# Substitutions in a nanobody against a Virgibacillus exonuclease domain-containing protein

The target was an exonuclease domain-containing protein from Virgibacillus: MFVSIDFETANEKRSSPCAVGIVIANETDIIDEYYSLIHPLAEFRSMNINIHGITPKQVEDAPTFAELWPKLYQYLSRM

The starting binder was this nanobody (VHH), numbered sequentially rather than by an antibody scheme: DVQLQASGGGSVQAGGSLRLSCVASQNIRNFIGMGWYRQVPGSQRERVALITNGLTFYAGSVEGRFTISRDNAKNSIYLQMNNLKPEDSAVYYCRATDNNGYWGQGTQVTVSS

Modelled complex:
């Protein structure tokens, strides 16, 4: 069993996450998936938007990383 | 076009409860997220509660007193507001987001001391 966690960022800084994807799988099957937008509290660069397609408008109401991560940690802990 | 209709506001004494409802004109599974905001005159709207991707988030001032919930079959979200305080008095707005943002009409909540 493994867990893959991938972030997209609003700009070049690692402190600007704007989305997270989580995949939990075994050798043959995907067991669970989770996806959430994140409010990066930072400006978006057009280069980043062109790569992942996430815009400032889409994340306007999203939780911040500080709000989201404790809940995701709990989710991952029960795996 | 997306329409959101909020209802359930009113006047209550401090310590009381109210339940707000917001009905959407389309399948709410299509939204990235939905939530409740509130505004007092002269201030910016503040996010009170958010439901997105199976998780709920609350403003610190309402944590433990308010509960957001979602009913896909009724295309609705709700805000259960318990132990209301005069500071909770505001116009409450329902909001939904896909590639665009949508606001409902406000519903007034007034809490008397």
């Amino acid at each position: 069993m493994f867990v893959s966690i991938d972030f997209e960022t609003a700009n070049e800084k690692r402190s600007s996450p704007c989305a997270v994807g989580i995949v939990i799988a075994n050798e043959t099957d995907i067991i669970d998936e989770y996806y959430s937008l994140i409010h990066p509290l930072a400006e978006f660069r057009s280069m980043n938007i062109n790569i992942h397609g996430i815009t400032p408008k889409q994340v306007e109401d999203a939780p911040t990383f500080a709000e989201l991560w404790p809940k995701l940690y709990q989710y991952l802990s029960r795996m | 076009d997306v329409q959101l209709q909020a209802s359930g506001g009113g006047s209550v004494q401090a310590g009381g409860s109210l339940r707000l409802s917001c009905v959407a004109s389309q399948n709410i599974r299509n939204f990235i997220g939905m939530g409740w905001y509130r505004q007092v005159p002269g201030s910016q709207r503040e996010r009170v509660a958010l439901i997105t991707n199976g998780l709920t988030f609350y403003a610190g001032s309402v944590e433990g007193r308010f509960t957001i919930s979602r009913d896909n079959a009724k295309n609705s979200i709700y805000l259960q507001m318990n132990n209301l305080k005069p500071e909770d008095s505001a116009v409450y707005y329902c909001r939904a987001t896909d590639n665009n943002g949508y606001w409902g009409q406000g519903t007034q909540v007034t809490v008397s001391s």

All target–binder structures were computed, and the binding outcomes drawn from them were predictions rather than measurements.

1. The first round tested F57H in the binder's CDR2, where F57 lay against target residues P63, E67, L68 and K71. Predicted affinity decreased, leaving the starting design as the running best. The variant could not be placed reliably on the target, but histidine's smaller, more polar ring probably suited the proline and leucine less well.

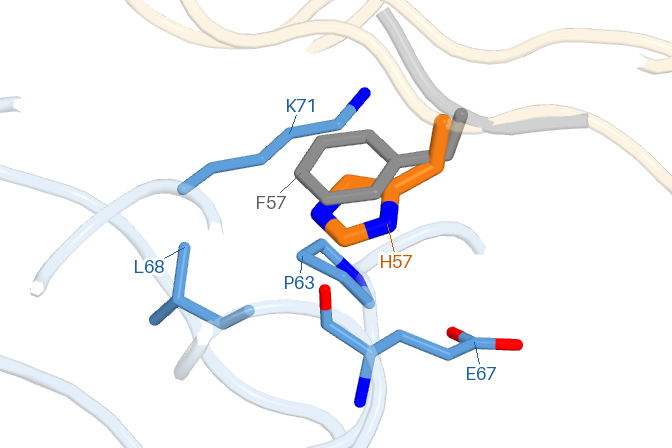
Binder substitution F57H beside target P63, E67, L68 and K71, with the old side chain gray, the new one orange and target residues blue. These views use one predicted model apiece and draw its polar contacts as dashes; only those that persist from model to model count as bonds in the text.

2. F57I replaced the same ring, beside target P63 and L68, with a branched aliphatic side chain. This also decreased predicted affinity. No dependable binding geometry emerged, though the result suggested that hydrophobicity was insufficient without phenylalanine's size or flat shape.

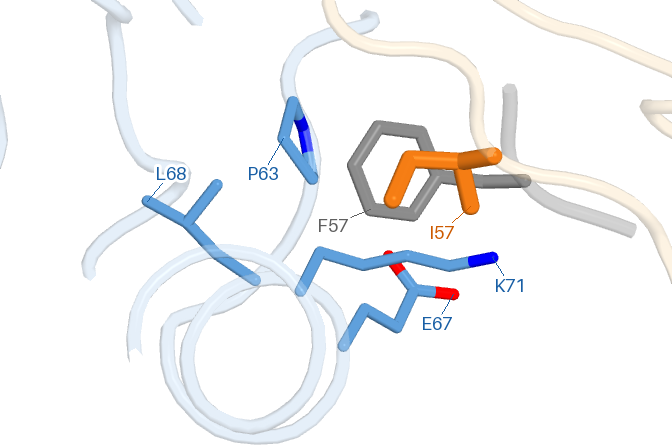
Binder substitution F57I with target P63, E67, L68 and K71.

3. This round combined L50D in CDR2 with T97P and D98T in CDR3. Binder L50 had touched target A62 and P63, T97 had hydrogen-bonded to target D61, and D98 had grazed target Q58. Predicted affinity fell, and the modeled complex was uncertain. Lost nonpolar contact or a lost hydrogen bond might have contributed, but no single substitution could be blamed.

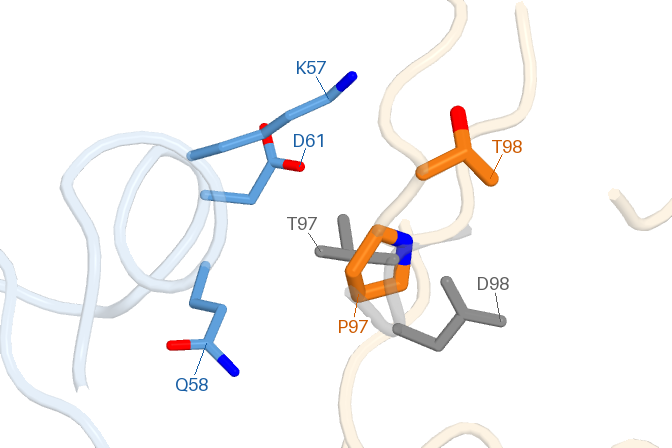
Binder substitutions T97P and D98T, overlaid on the earlier design's pose, with target K57, Q58 and D61.

4. R95V changed a CDR3 arginine that formed salt bridges with target E60 and D61 and also rested against D61. A large decrease in predicted affinity followed. Valine's contacts could not be established, but a short, uncharged side chain could form neither salt bridge, which likely explained the loss.

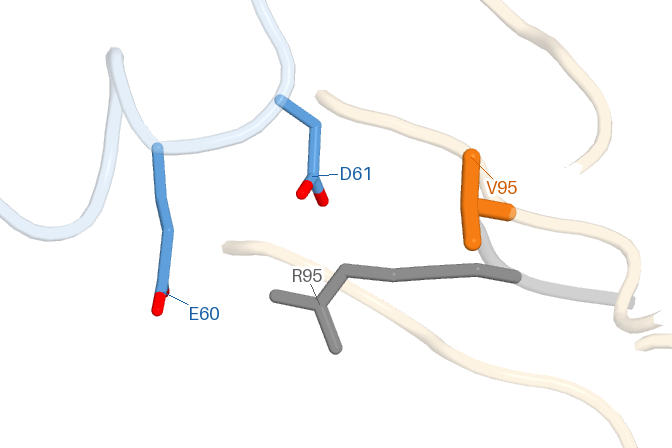
Binder substitution R95V with target E60 and D61.

5. L50W put tryptophan in place of the binder leucine touching target A62 and P63. Predicted affinity was essentially unchanged, and the substitution was not kept. W50 lay against target D61 and hydrogen-bonded to its backbone. However, binder T52 lost contact with target P63, and binder N53 and T97 lost their hydrogen bonds to target Y34 and D61, respectively. Gains and losses apparently canceled.

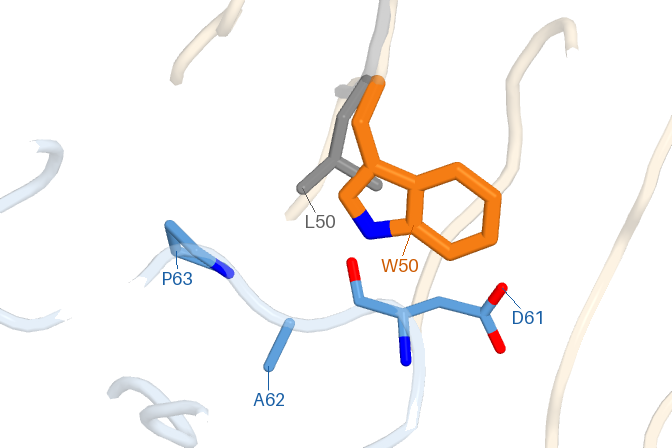
Binder substitution L50W with target D61, A62 and P63.

6. T97I exchanged the CDR3 threonine that hydrogen-bonded to target D61 for isoleucine. The result was a decrease in predicted affinity, with no trustworthy placement of the binder. Isoleucine retained threonine's branching but was larger and lacked its hydroxyl, suggesting that a small hydrogen-bond donor suited this spot.

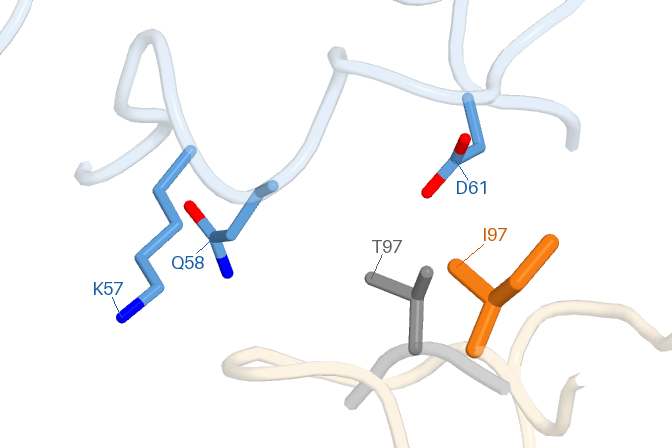
Binder substitution T97I with target K57, Q58 and D61.

7. T52Q, L55I and D98Y were introduced together. In CDR2, T52 had contacted target P63 and L55 had contacted target Y34 and K71, while D98 in CDR3 had only brushed target Q58. Predicted affinity decreased, so the starting design remained the running best. The new contacts were too uncertain to explain why.

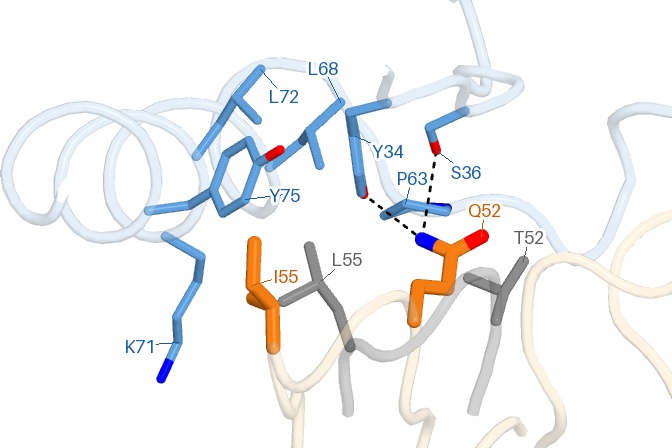
Binder substitutions L55I and T52Q with target residues including Y34, S36, P63 and K71.

8. T52Y placed an aromatic ring where the binder's threonine had touched target P63. Predicted affinity increased greatly, and this variant became the running best. Y52 spread across target D61, A62 and P63. Elsewhere, binder T97 settled against target D61, and binder N100 gained a hydrogen bond to target K57. The broader coverage and these additions probably outweighed the contacts lost between binder I32, R47 and L50 and, respectively, target L37, the D61 backbone and A62.

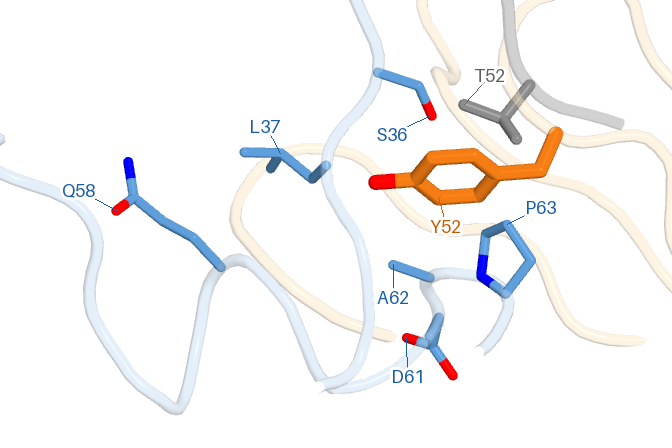
Binder substitution T52Y with target residues including D61, A62 and P63.

9. With Y52 in place, L55Y changed the CDR2 leucine lying against target Y34 and K71. Predicted affinity increased, and the running best now carried T52Y and L55Y. Y55 kept both neighbors and also reached target L72, so the larger ring plausibly covered more of the surface between the target's strand and helix.

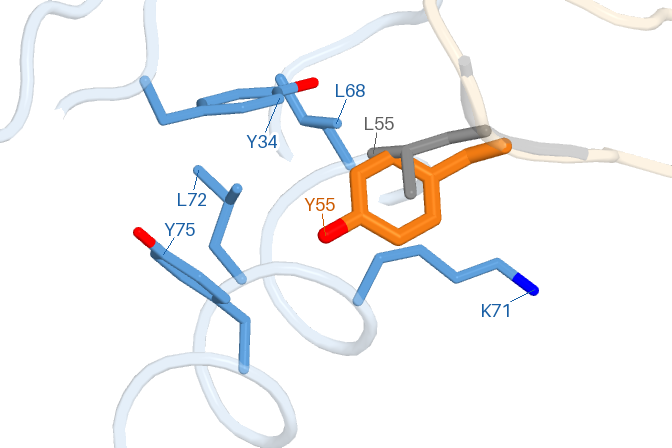
Binder substitution L55Y with target Y34, L68, K71, L72 and Y75.

10. Y52D, N53H and Y55G altered CDR2 together. Y52 had covered target D61, A62 and P63, N53 had hydrogen-bonded to the backbone of target Y35, and Y55 had touched target Y34, K71 and L72. Predicted affinity dropped sharply, and the complex could not be modeled with confidence. Removing both rings and placing a negative charge near target D61 were plausible causes, although their effects could not be separated from that of N53H.

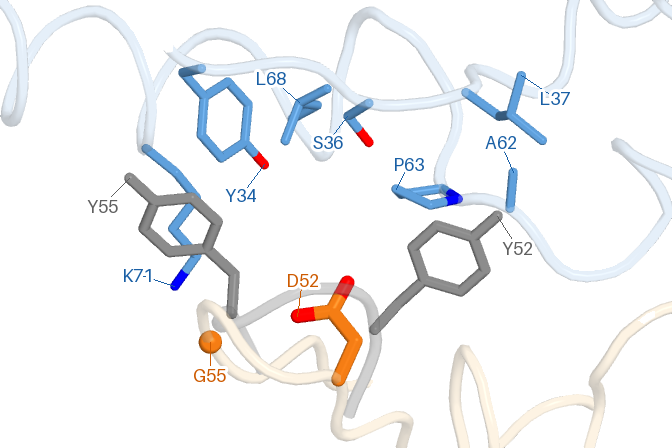
Binder substitutions Y52D and Y55G, overlaid on the earlier design's pose, with target residues including Y34, A62, P63 and K71.

11. Y52Q replaced the binder ring over target D61, A62 and P63 with a flexible amide side chain. Predicted affinity decreased greatly. Q52 hydrogen-bonded to target S36 and the L37 backbone, binder I32 regained contact with L37, and binder R47 bonded to the backbone of target D61 and A62. These additions apparently could not replace the ring's packing, perhaps because polar groups must give up bonds to water to form new ones.

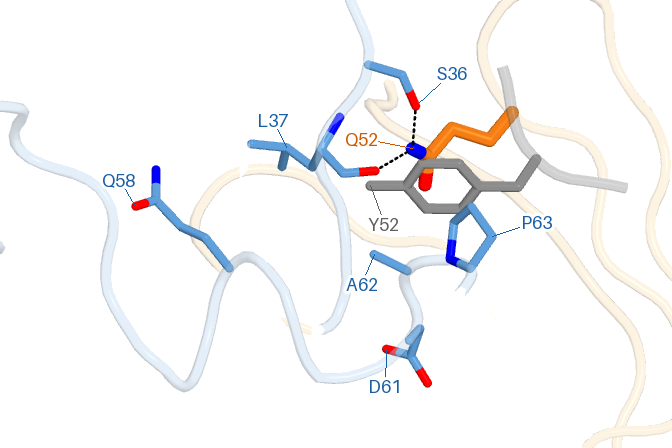
Binder substitution Y52Q with target residues including S36, L37, D61, A62 and P63.

12. F57G removed the binder side chain that met target P63, E67, L68 and K71. There was a steep decrease in predicted affinity. The binder's placement was unresolved, but glycine presumably left this patch uncovered and may have loosened the backbone.

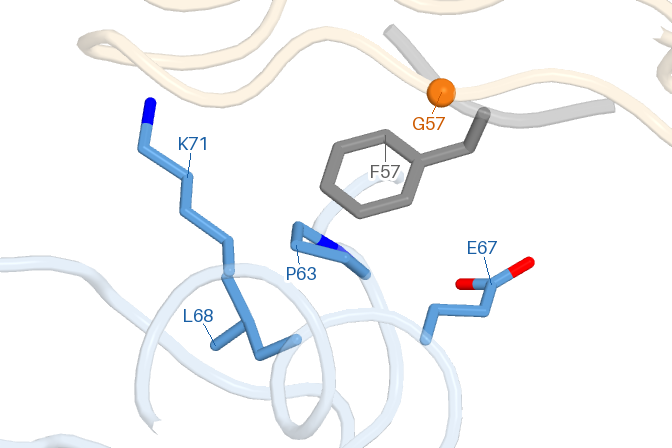
Binder substitution F57G with target P63, E67, L68 and K71.

13. F57V put a small nonpolar side chain where phenylalanine had covered that same target patch. Predicted affinity again decreased greatly, without a reliable model of the contacts. Together with histidine, isoleucine and glycine, valine pointed to a preference for a large, nonpolar ring here.

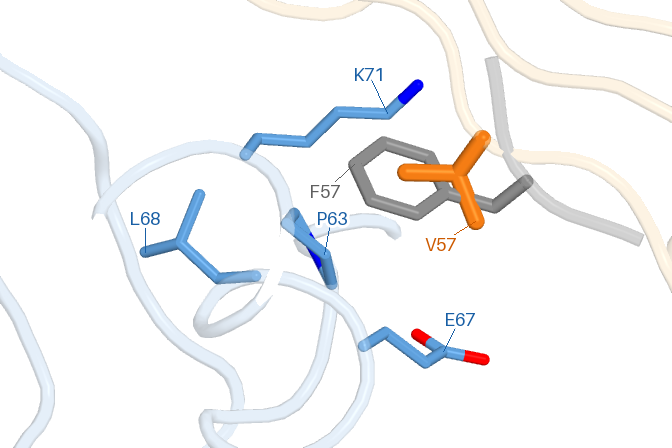
Binder substitution F57V with target P63, E67, L68 and K71.

14. Y55S substituted serine for the binder tyrosine contacting target Y34, K71 and L72. The decrease in predicted affinity was large. S55 made only glancing contact with K71. Because both residues carried a hydroxyl, tyrosine's advantage probably depended on the bulk and reach of its ring.

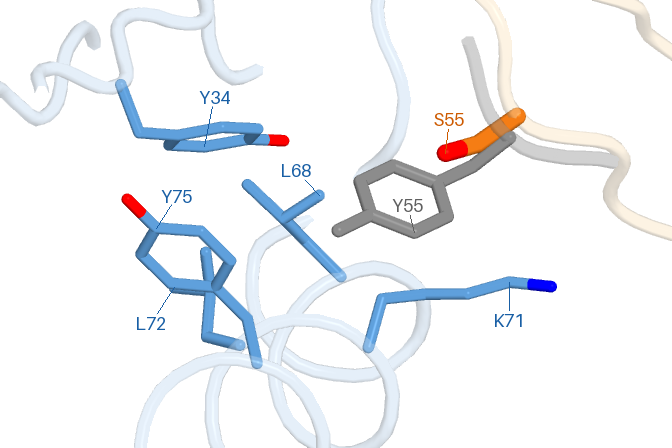
Binder substitution Y55S with target Y34, L68, K71, L72 and Y75.

15. This round combined Y52F, N53Y and T56Y in CDR2. Y52 had rested on target D61, A62 and P63, N53 had hydrogen-bonded to the target's Y35 backbone, and the backbone of T56 had bonded to target K71. Predicted affinity increased, and all three substitutions entered the running best. F52 contacted target L37, A62 and P63, while Y53 lay along target Y35, S36 and L37 and bonded through its own backbone to target Y34. Y56 kept the backbone bond to K71, and binder T97 lost its packing against target D61. Wider coverage of the target's strand was a likely benefit, but none of these substitutions was tested alone.

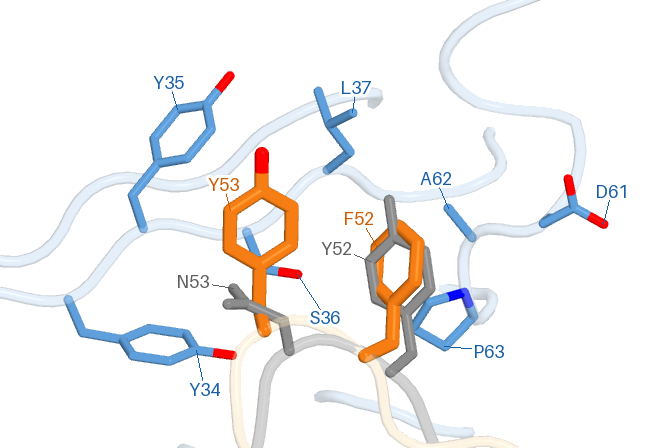
Binder substitutions Y52F and N53Y with target residues including Y34, Y35, S36, L37, A62 and P63.

16. R95Y introduced tyrosine at the CDR3 arginine paired with target E60 and D61. Predicted affinity fell steeply, and the variant's contacts remained uncertain. Since neither small valine nor bulky tyrosine could stand in for arginine, its positive charge was probably what mattered.

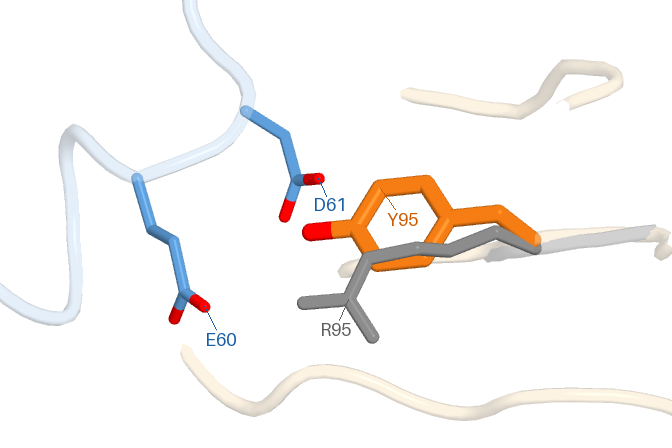
Binder substitution R95Y, overlaid on the earlier design's pose, with target E60 and D61.

The best design overall came from round 15 and differed from the start by T52F, N53Y, L55Y and T56Y. Its interface was modeled with confidence, and its predicted affinity was far higher than that of the starting design.

Its sequence was: DVQLQASGGGSVQAGGSLRLSCVASQNIRNFIGMGWYRQVPGSQRERVALIFYGYYFYAGSVEGRFTISRDNAKNSIYLQMNNLKPEDSAVYYCRATDNNGYWGQGTQVTVSS

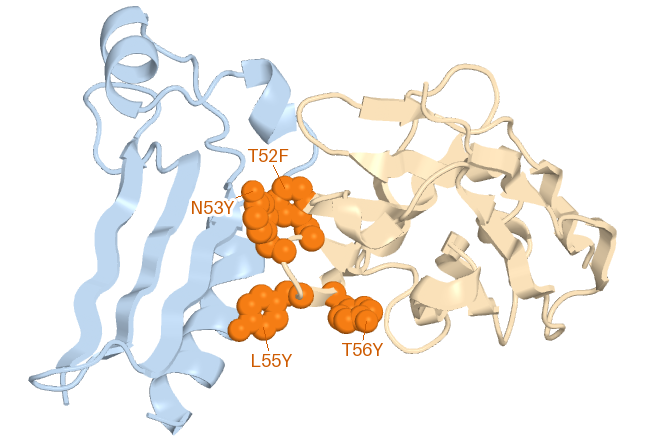
The whole final complex, with the target pale blue, the binder pale orange and side chains that differ from the start as orange spheres.

Against this target, the predictions favored an aromatic CDR2 surface. Binder position 57 preferred phenylalanine against target P63, E67, L68 and K71. Position 52 suited tyrosine or phenylalanine over target A62 and P63, and position 55 suited tyrosine against target Y34 and K71. Binder Y53 and Y56 were supported only in combination with F52, and position 56 made its bond through the backbone.

The predictions also favored charged and polar partners around the target's acidic residues, above all binder R95 beside target E60 and D61, with binder T97 donating a hydrogen bond to D61. In the best design, binder Y37, R47 and N100 paired with target D61, E67 and K57, respectively, though these positions were never varied. The changes to avoid, by these predictions, were small or nonaromatic side chains at 52 and 55, smaller or more polar ones at 57, loss of the positive charge at 95, and loss of the hydroxyl at 97.